The target was the DUF86 domain-containing protein of Sedimentisphaera salicampi.

Target sequence: MKPIQPDDVSRSKAAVLQRCLKRIKEEYKADPSFESFTHLDAMTLNLERACQAAIDLANHTVSKSKLGVPNSSAEAFKLLADSGIIDKPMAQELAAMSGFRNIAVHQYQRIQNEVLKAIVENKLEIFENLCRKLGIDIYSPE

Starting binder: PSPRMREIARVLAANVAREFPELDEDHMQEIRDLIDGSDGFDPAELFLAVQRKANELDARIRQ

Predicted starting complex, target first:
Amino acid sequence: MKPIQPDDVSRSKAAVLQRCLKRIKEEYKADPSFESFTHLDAMTLNLERACQAAIDLANHTVSKSKLGVPNSSAEAFKLLADSGIIDKPMAQELAAMSGFRNIAVHQYQRIQNEVLKAIVENKLEIFENLCRKLGIDIYSPE
Amino acid sequence: PSPRMREIARVLAANVAREFPELDEDHMQEIRDLIDGSDGFDPAELFLAVQRKANELDARIRQ
Repeated sequence: MKPIQPDDVSRSKAAVLQRCLKRIKEEYKADPSFESFTHLDAMTLNLERACQAAIDLANHTVSKSKLGVPNSSAEAFKLLADSGIIDKPMAQELAAMSGFRNIAVHQYQRIQNEVLKAIVENKLEIFENLCRKLGIDIYSPE
Repeated sequence: PSPRMREIARVLAANVAREFPELDEDHMQEIRDLIDGSDGFDPAELFLAVQRKANELDARIRQ
């Protein structure tokens, strides 16, 4: 296993993730029933941003460590897993969650809200775990 | 399957076709079979499972 040393770009992307997670948790606490369009929109936007920041972090790490040339967000996470930086189930889950960005484009609002709820309630820690595997602790209060 | 699950299945398959244009009809049939075999999944679990499968198929094409 190769140790990862974070740089200023990695820390900047992790800071975006931290702010997004903090905002998501605040909005969820304000509307745990997922009934307010304002809180739903804030959670949706910040989850989209968190997914993008995770992709940017993966792409940066792949480029800096010369792990390959990804042609998709899913491939960026796979290259991290192939290199032993994260495990394969984690890479698969991050790639799958990043698909949320595509359904958030609208017209699929009912399934979008169900996916949002499941991720917000059960899966946000994967973003913190990604950062930790890259040498960066982020804290996002409950 | 319920009318709700049929609508969700339609949405998930359309989303995969749009996000993964390199998948051929055989690949898309695997996606539809996964969806059809998932009776009883909640929609979020189904979405994530479908995305995992689509990413796997796309990676095989790119190898």

All structures and binding effects described here, however plausible, were predicted and not measured.

The first mutant combined Ala14Glu, Arg52Ala and Asn55Ile, and its predicted binding was far stronger than the starting binder's. On binder helix 1, Glu14 made a hydrogen bond to target Tyr108, where alanine had made no lasting contact. On helix 3, position 52 gave up a salt bridge to target Glu93, while position 55 moved from target Ala74 to Ala95, a suitably nonpolar partner for isoleucine. Binder Ile8 also met target Glu114, and binder Asp42 hydrogen-bonded to target Asn122. No single mutation could be credited, and all three were carried forward as the running best.

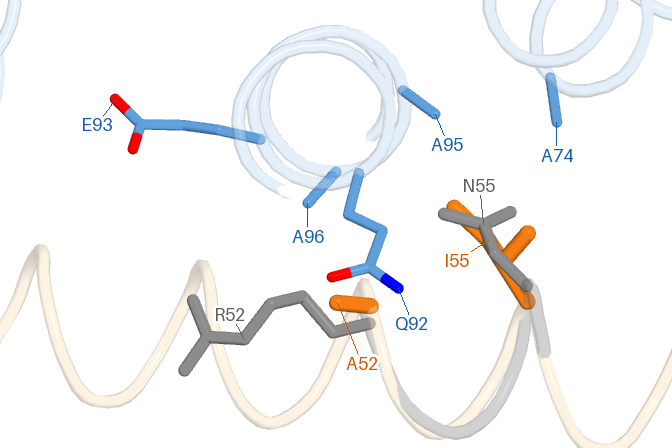
Asn55Ile and Arg52Ala near target Ala74, Glu93 and Ala95, with old side chains in gray, new ones in orange and target residues in blue. The close-ups each come from a single predicted structure, whose polar contacts are dashed; the text follows the consensus of the predictions, so the two can differ.

Ala44Lys with Glu45Gln, both on helix 3, likely made a much looser binder than the running best. Ala44 had nestled against target Ala118 and Ile119, while Glu45 had only grazed target Lys123. The mutant could not be placed reliably on the target, perhaps because a long, charged lysine did not fit the alanine's nonpolar site.

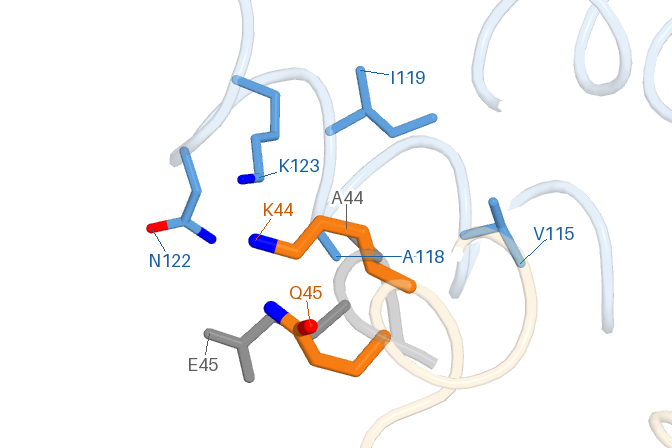
Ala44Lys and Glu45Gln beside target Ala118, Ile119 and Lys123.

Leu12Met, Glu14Val and Pro43Leu yielded a binder predicted to grip the target far less firmly than the running best. Position 12 remained marginal, but Val14 could not hydrogen-bond to target Tyr108. On helix 3, Pro43 had rested against target Val115 and Ala118, whereas leucine met Glu114 and Val115. The bond from binder Asp42 to target Asn122 also vanished, suggesting that replacing the rigid proline had disturbed the adjoining loop.

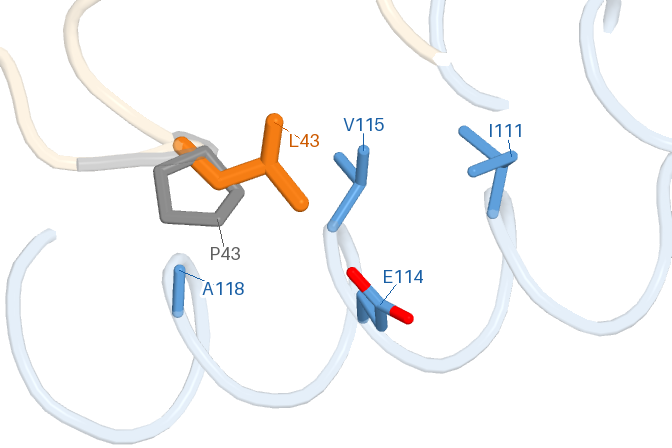
Pro43Leu beside target Glu114, Val115 and Ala118.

The mutant with Phe47Gln and Arg62Tyr was a much weaker predicted hit than the running best. Phe47, on helix 3, had filled a hydrophobic site lined by target Ala96, Gly99, Phe100, Ile103, Val115 and Ile119, while Arg62 had merely brushed target Ser72. No dependable complex emerged, plausibly because a polar amide was a poor substitute for the ring.

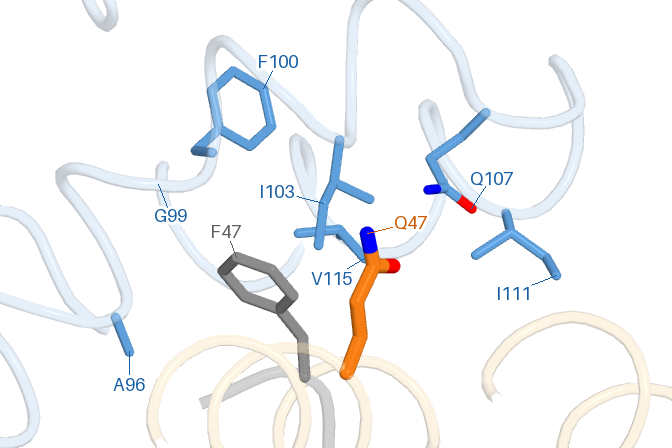
Phe47Gln among target Ala96, Gly99, Phe100, Ile103 and Val115.

Predicted binding after Phe47Ile and Ala52Ser was far weaker than for the running best. Ala52 had only skimmed target Gln92 and Ala96, making the loss of the ring the likelier cause of another uncertain complex. Isoleucine is hydrophobic but smaller and branched, so the site appeared to need phenylalanine's size and flat shape as well.

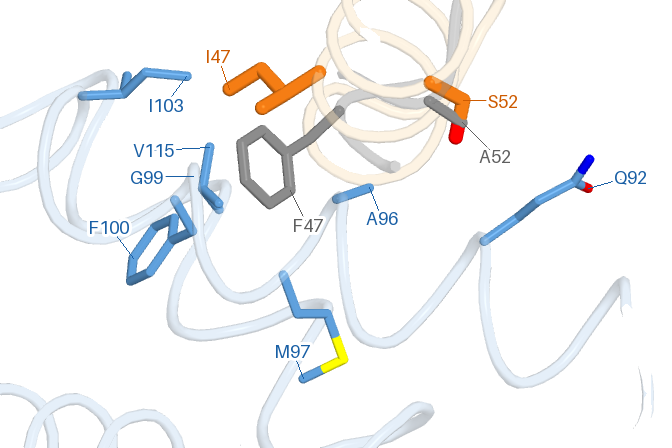
Phe47Ile and Ala52Ser near target Gln92, Ala96, Phe100 and Ile103.

Glu14Lys, Ala44Glu and Glu45Lys likely made the binder much looser than the running best. The mutations reversed the charge facing target Tyr108, introduced one against Ala118 and Ile119, and placed a lysine near target Lys123. With no trustworthy binding mode the causes remained unresolved, although charges of both signs at position 44 had now accompanied large losses.

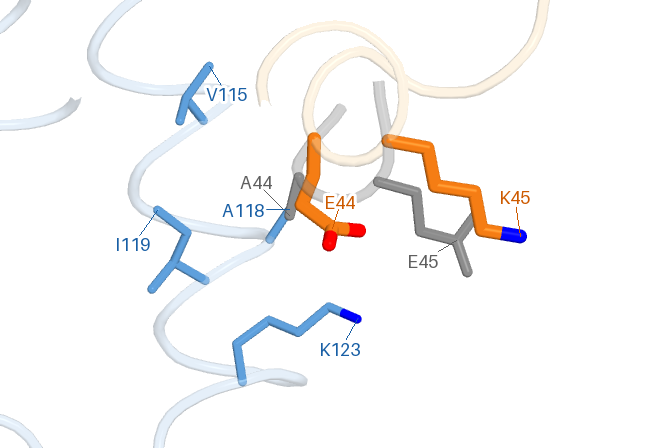
Ala44Glu and Glu45Lys beside target Ala118, Ile119 and Lys123.

Ala9Gly and Glu25Asp yielded a binder expected to grip the target more firmly than the running best. Neither position, on helices 1 and 2 respectively, touched the target consistently before or after, and binder Glu7 lost a contact with target Ile111. The contacts did not explain the gain. Both mutations were carried forward into the new running best.

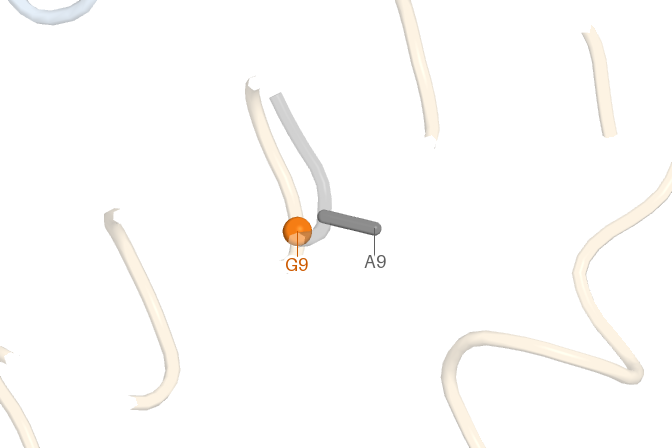
Ala9Gly, with no target residue close enough to be drawn.

With Val11Ile and Glu19Asp, both on helix 1, the binder was a weaker predicted hit than the running best. Val11 had lain against target Tyr108 and Ile111, but isoleucine kept only Ile111. Glu19 had hydrogen-bonded to target Asn102, which aspartate, shorter by a methylene, scarcely reached. Either loss could have mattered.

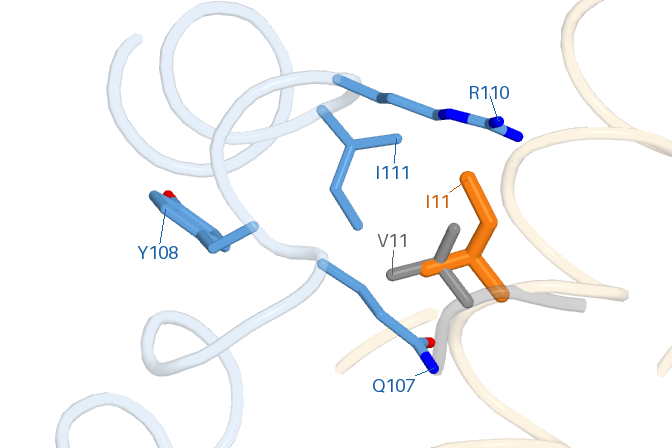
Val11Ile beside target Tyr108 and Ile111.

After Ile8Lys and Leu48Ile, predicted binding was far weaker than for the running best. On helix 1, Lys8 stayed against target Ile111 and formed a salt bridge with Glu114. On helix 3, Ile48 retained leucine's target neighbors, Glu93, Ala96, Met97 and Lys123. However, binder Phe47 lost touch with target Ala96 and Ile119, and binder Asp42 with target Asn122. The new ion pair apparently could not offset poorer seating of helix 3.

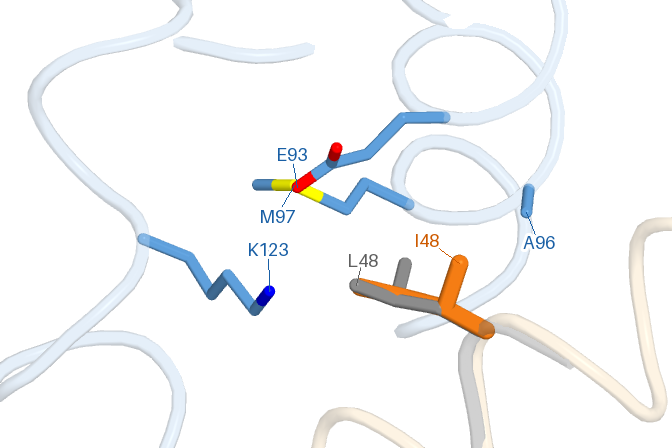
Leu48Ile among target Glu93, Ala96, Met97 and Lys123.

Ile8Tyr, Glu14Phe and Pro43Asn likely gave a much looser binder than the running best, and the complex could not be modelled with confidence. Ile8 had touched target Ile111 and Glu114, and Pro43 had covered target Glu114, Val115 and Ala118. A bulky ring and a polar amide may have suited this patch poorly. Glu14 by then only grazed target Tyr108, so its hydrogen bond was no longer at stake.

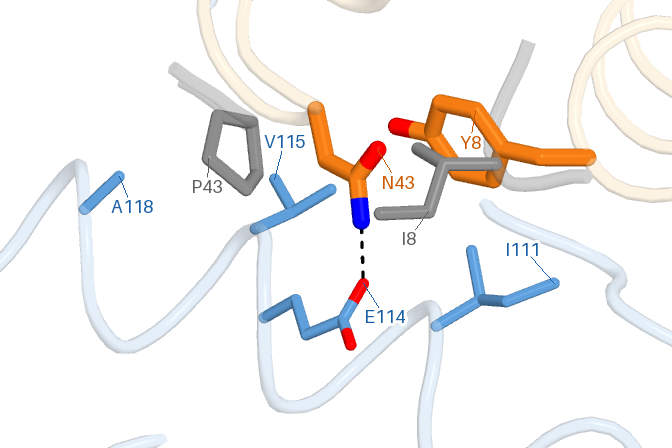
Pro43Asn and Ile8Tyr near target Ile111, Glu114, Val115 and Ala118.

Arg4Lys and Glu19Gln yielded a binder predicted to grip about as firmly as the running best, and they were not retained. On helix 1, Lys4 preserved arginine's salt bridge to target Glu114, and Gln19 preserved the hydrogen bond to target Asn102. Taken with the aspartate mutant, this suggested that reach mattered more than charge at position 19.

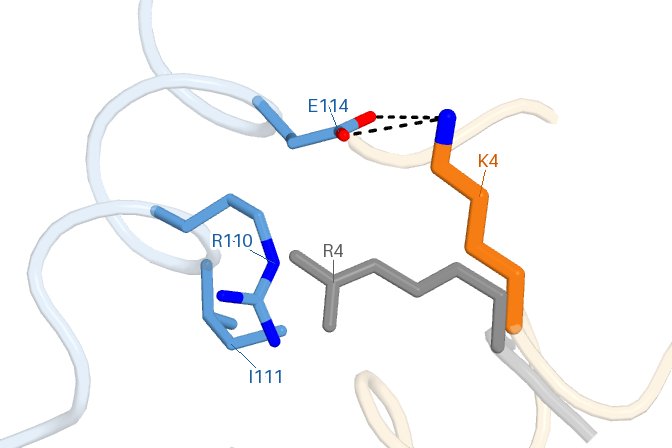
Arg4Lys beside target Arg110, Ile111 and Glu114.

The mutant carrying Ile8Leu, Arg10Val and Leu12Val, all on helix 1, was a weaker predicted hit than the running best. Leu8 kept target Ile111 but exchanged Glu114 for Val115, and binder Phe47 lost contact with target Ala96. Position 10 stayed off the interface and position 12 at its fringe. Altered packing may have been responsible, as may valine's low helix propensity.

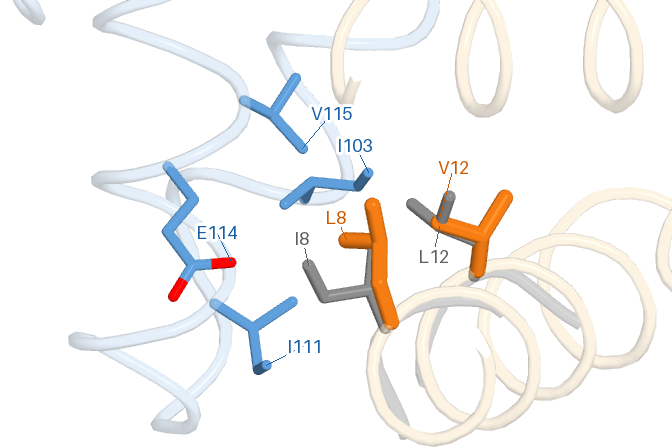
Ile8Leu and Leu12Val near target Ile103, Ile111, Glu114 and Val115.

Predicted binding after Val11Leu, Glu14Leu and Ala44Val was far weaker than for the running best, with no reliable placement on the target. Val11 had fitted against target Tyr108 and Ile111, Glu14 had brushed Tyr108, and Ala44 had faced target Ala118 and Ile119. Every replacement tried at position 44 was larger than alanine and accompanied a large loss, hinting at limited room, though none was tested alone.

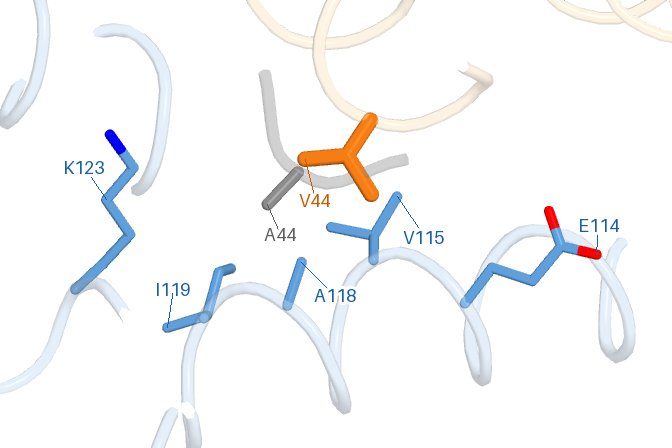
Ala44Val beside target Val115, Ala118 and Ile119.

Val11Glu, Asn15His and Ile55Met likely left the binder much looser than the running best. On helix 1, His15 added target Asn102 to asparagine's contact with Ile103, while Met55, on helix 3, stayed against target Ala95. Glu11 lost target Tyr108 and set a carboxylate against nonpolar Ile111, a plausible penalty. Binder Phe47 again drew away from target Ala96 and Ile119.

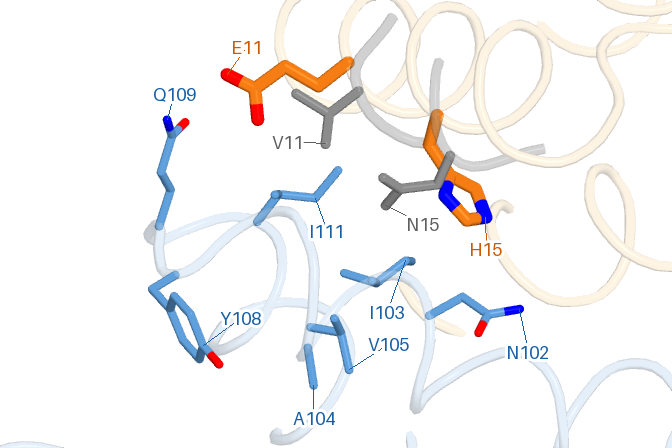
Asn15His and Val11Glu near target Asn102, Ile103, Tyr108 and Ile111.

Leu12Lys, Glu19Tyr and Leu48Gln yielded a binder expected to grip far less firmly than the running best, and its position on the target was uncertain. Leu12 had only grazed target Ile103. Tyrosine may have been too bulky to reproduce Glu19's bond to target Asn102, and glutamine too polar to replace Leu48 against target Ala96 and Met97.

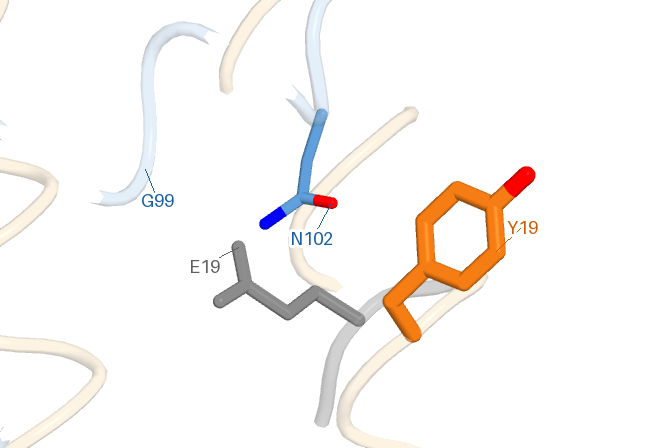
Glu19Tyr, laid onto the earlier design's pose, near target Gly99 and Asn102.

With Arg4Leu and Asp42Glu, the binder was a predicted hit comparable to the running best, which therefore stood. Leu4 touched target Glu114 without a salt bridge, but also removed a positive charge near target Arg110, which now paired with binder Glu7. These effects may have cancelled. In the loop before helix 3, Glu42 maintained the hydrogen bond to target Asn122.

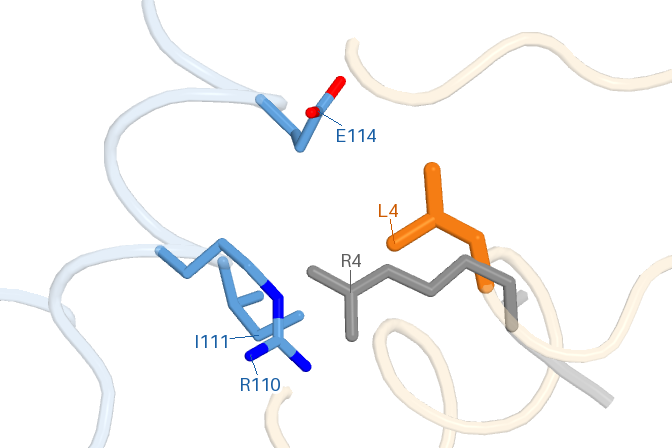
Arg4Leu beside target Arg110, Ile111 and Glu114.

The best design overall carried Ala9Gly, Ala14Glu, Glu25Asp, Arg52Ala and Asn55Ile. Its modelled interface was confident, and it was predicted to bind far more strongly than the starting binder.

Final binder: PSPRMREIGRVLAENVAREFPELDDDHMQEIRDLIDGSDGFDPAELFLAVQAKAIELDARIRQ

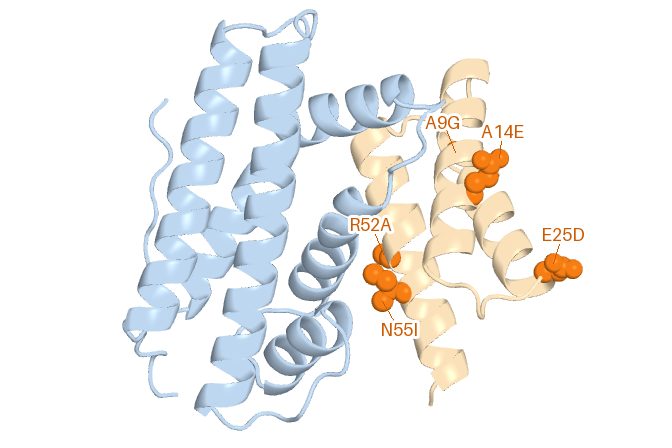
The whole final complex, with the target in pale blue, the binder in pale orange and side chains that differ from the start as orange spheres.

Although mutations were always tested in combination, the predictions favored a closely fitted, largely nonpolar interface. Binder helix 3 carried its center, with the aromatic Phe47 among target Phe100, Ile103, Val115 and Ile119. Around it, the preferred residues were a compact Pro43 and a small Ala44 by target Ala118, Leu48 against target Ala96 and Met97, and Ile55 at target Ala95. On helix 1, the aliphatic Ile8 and Val11 covered target Ile111, with Val11 also meeting Tyr108.

The polar edges were more forgiving. Glutamate or glutamine at binder position 19 reached target Asn102, either acidic residue at 42 reached target Asn122, and the salt bridges from binder positions 4 and 52 appeared dispensable. The predictions argued against replacing the ring at 47 with a smaller side chain, enlarging 44, shortening 19, or putting charge at 8 or 11. Even conservative exchanges among the nonpolar residues accompanied predicted losses, suggesting that this target rewarded shape as well as hydrophobicity.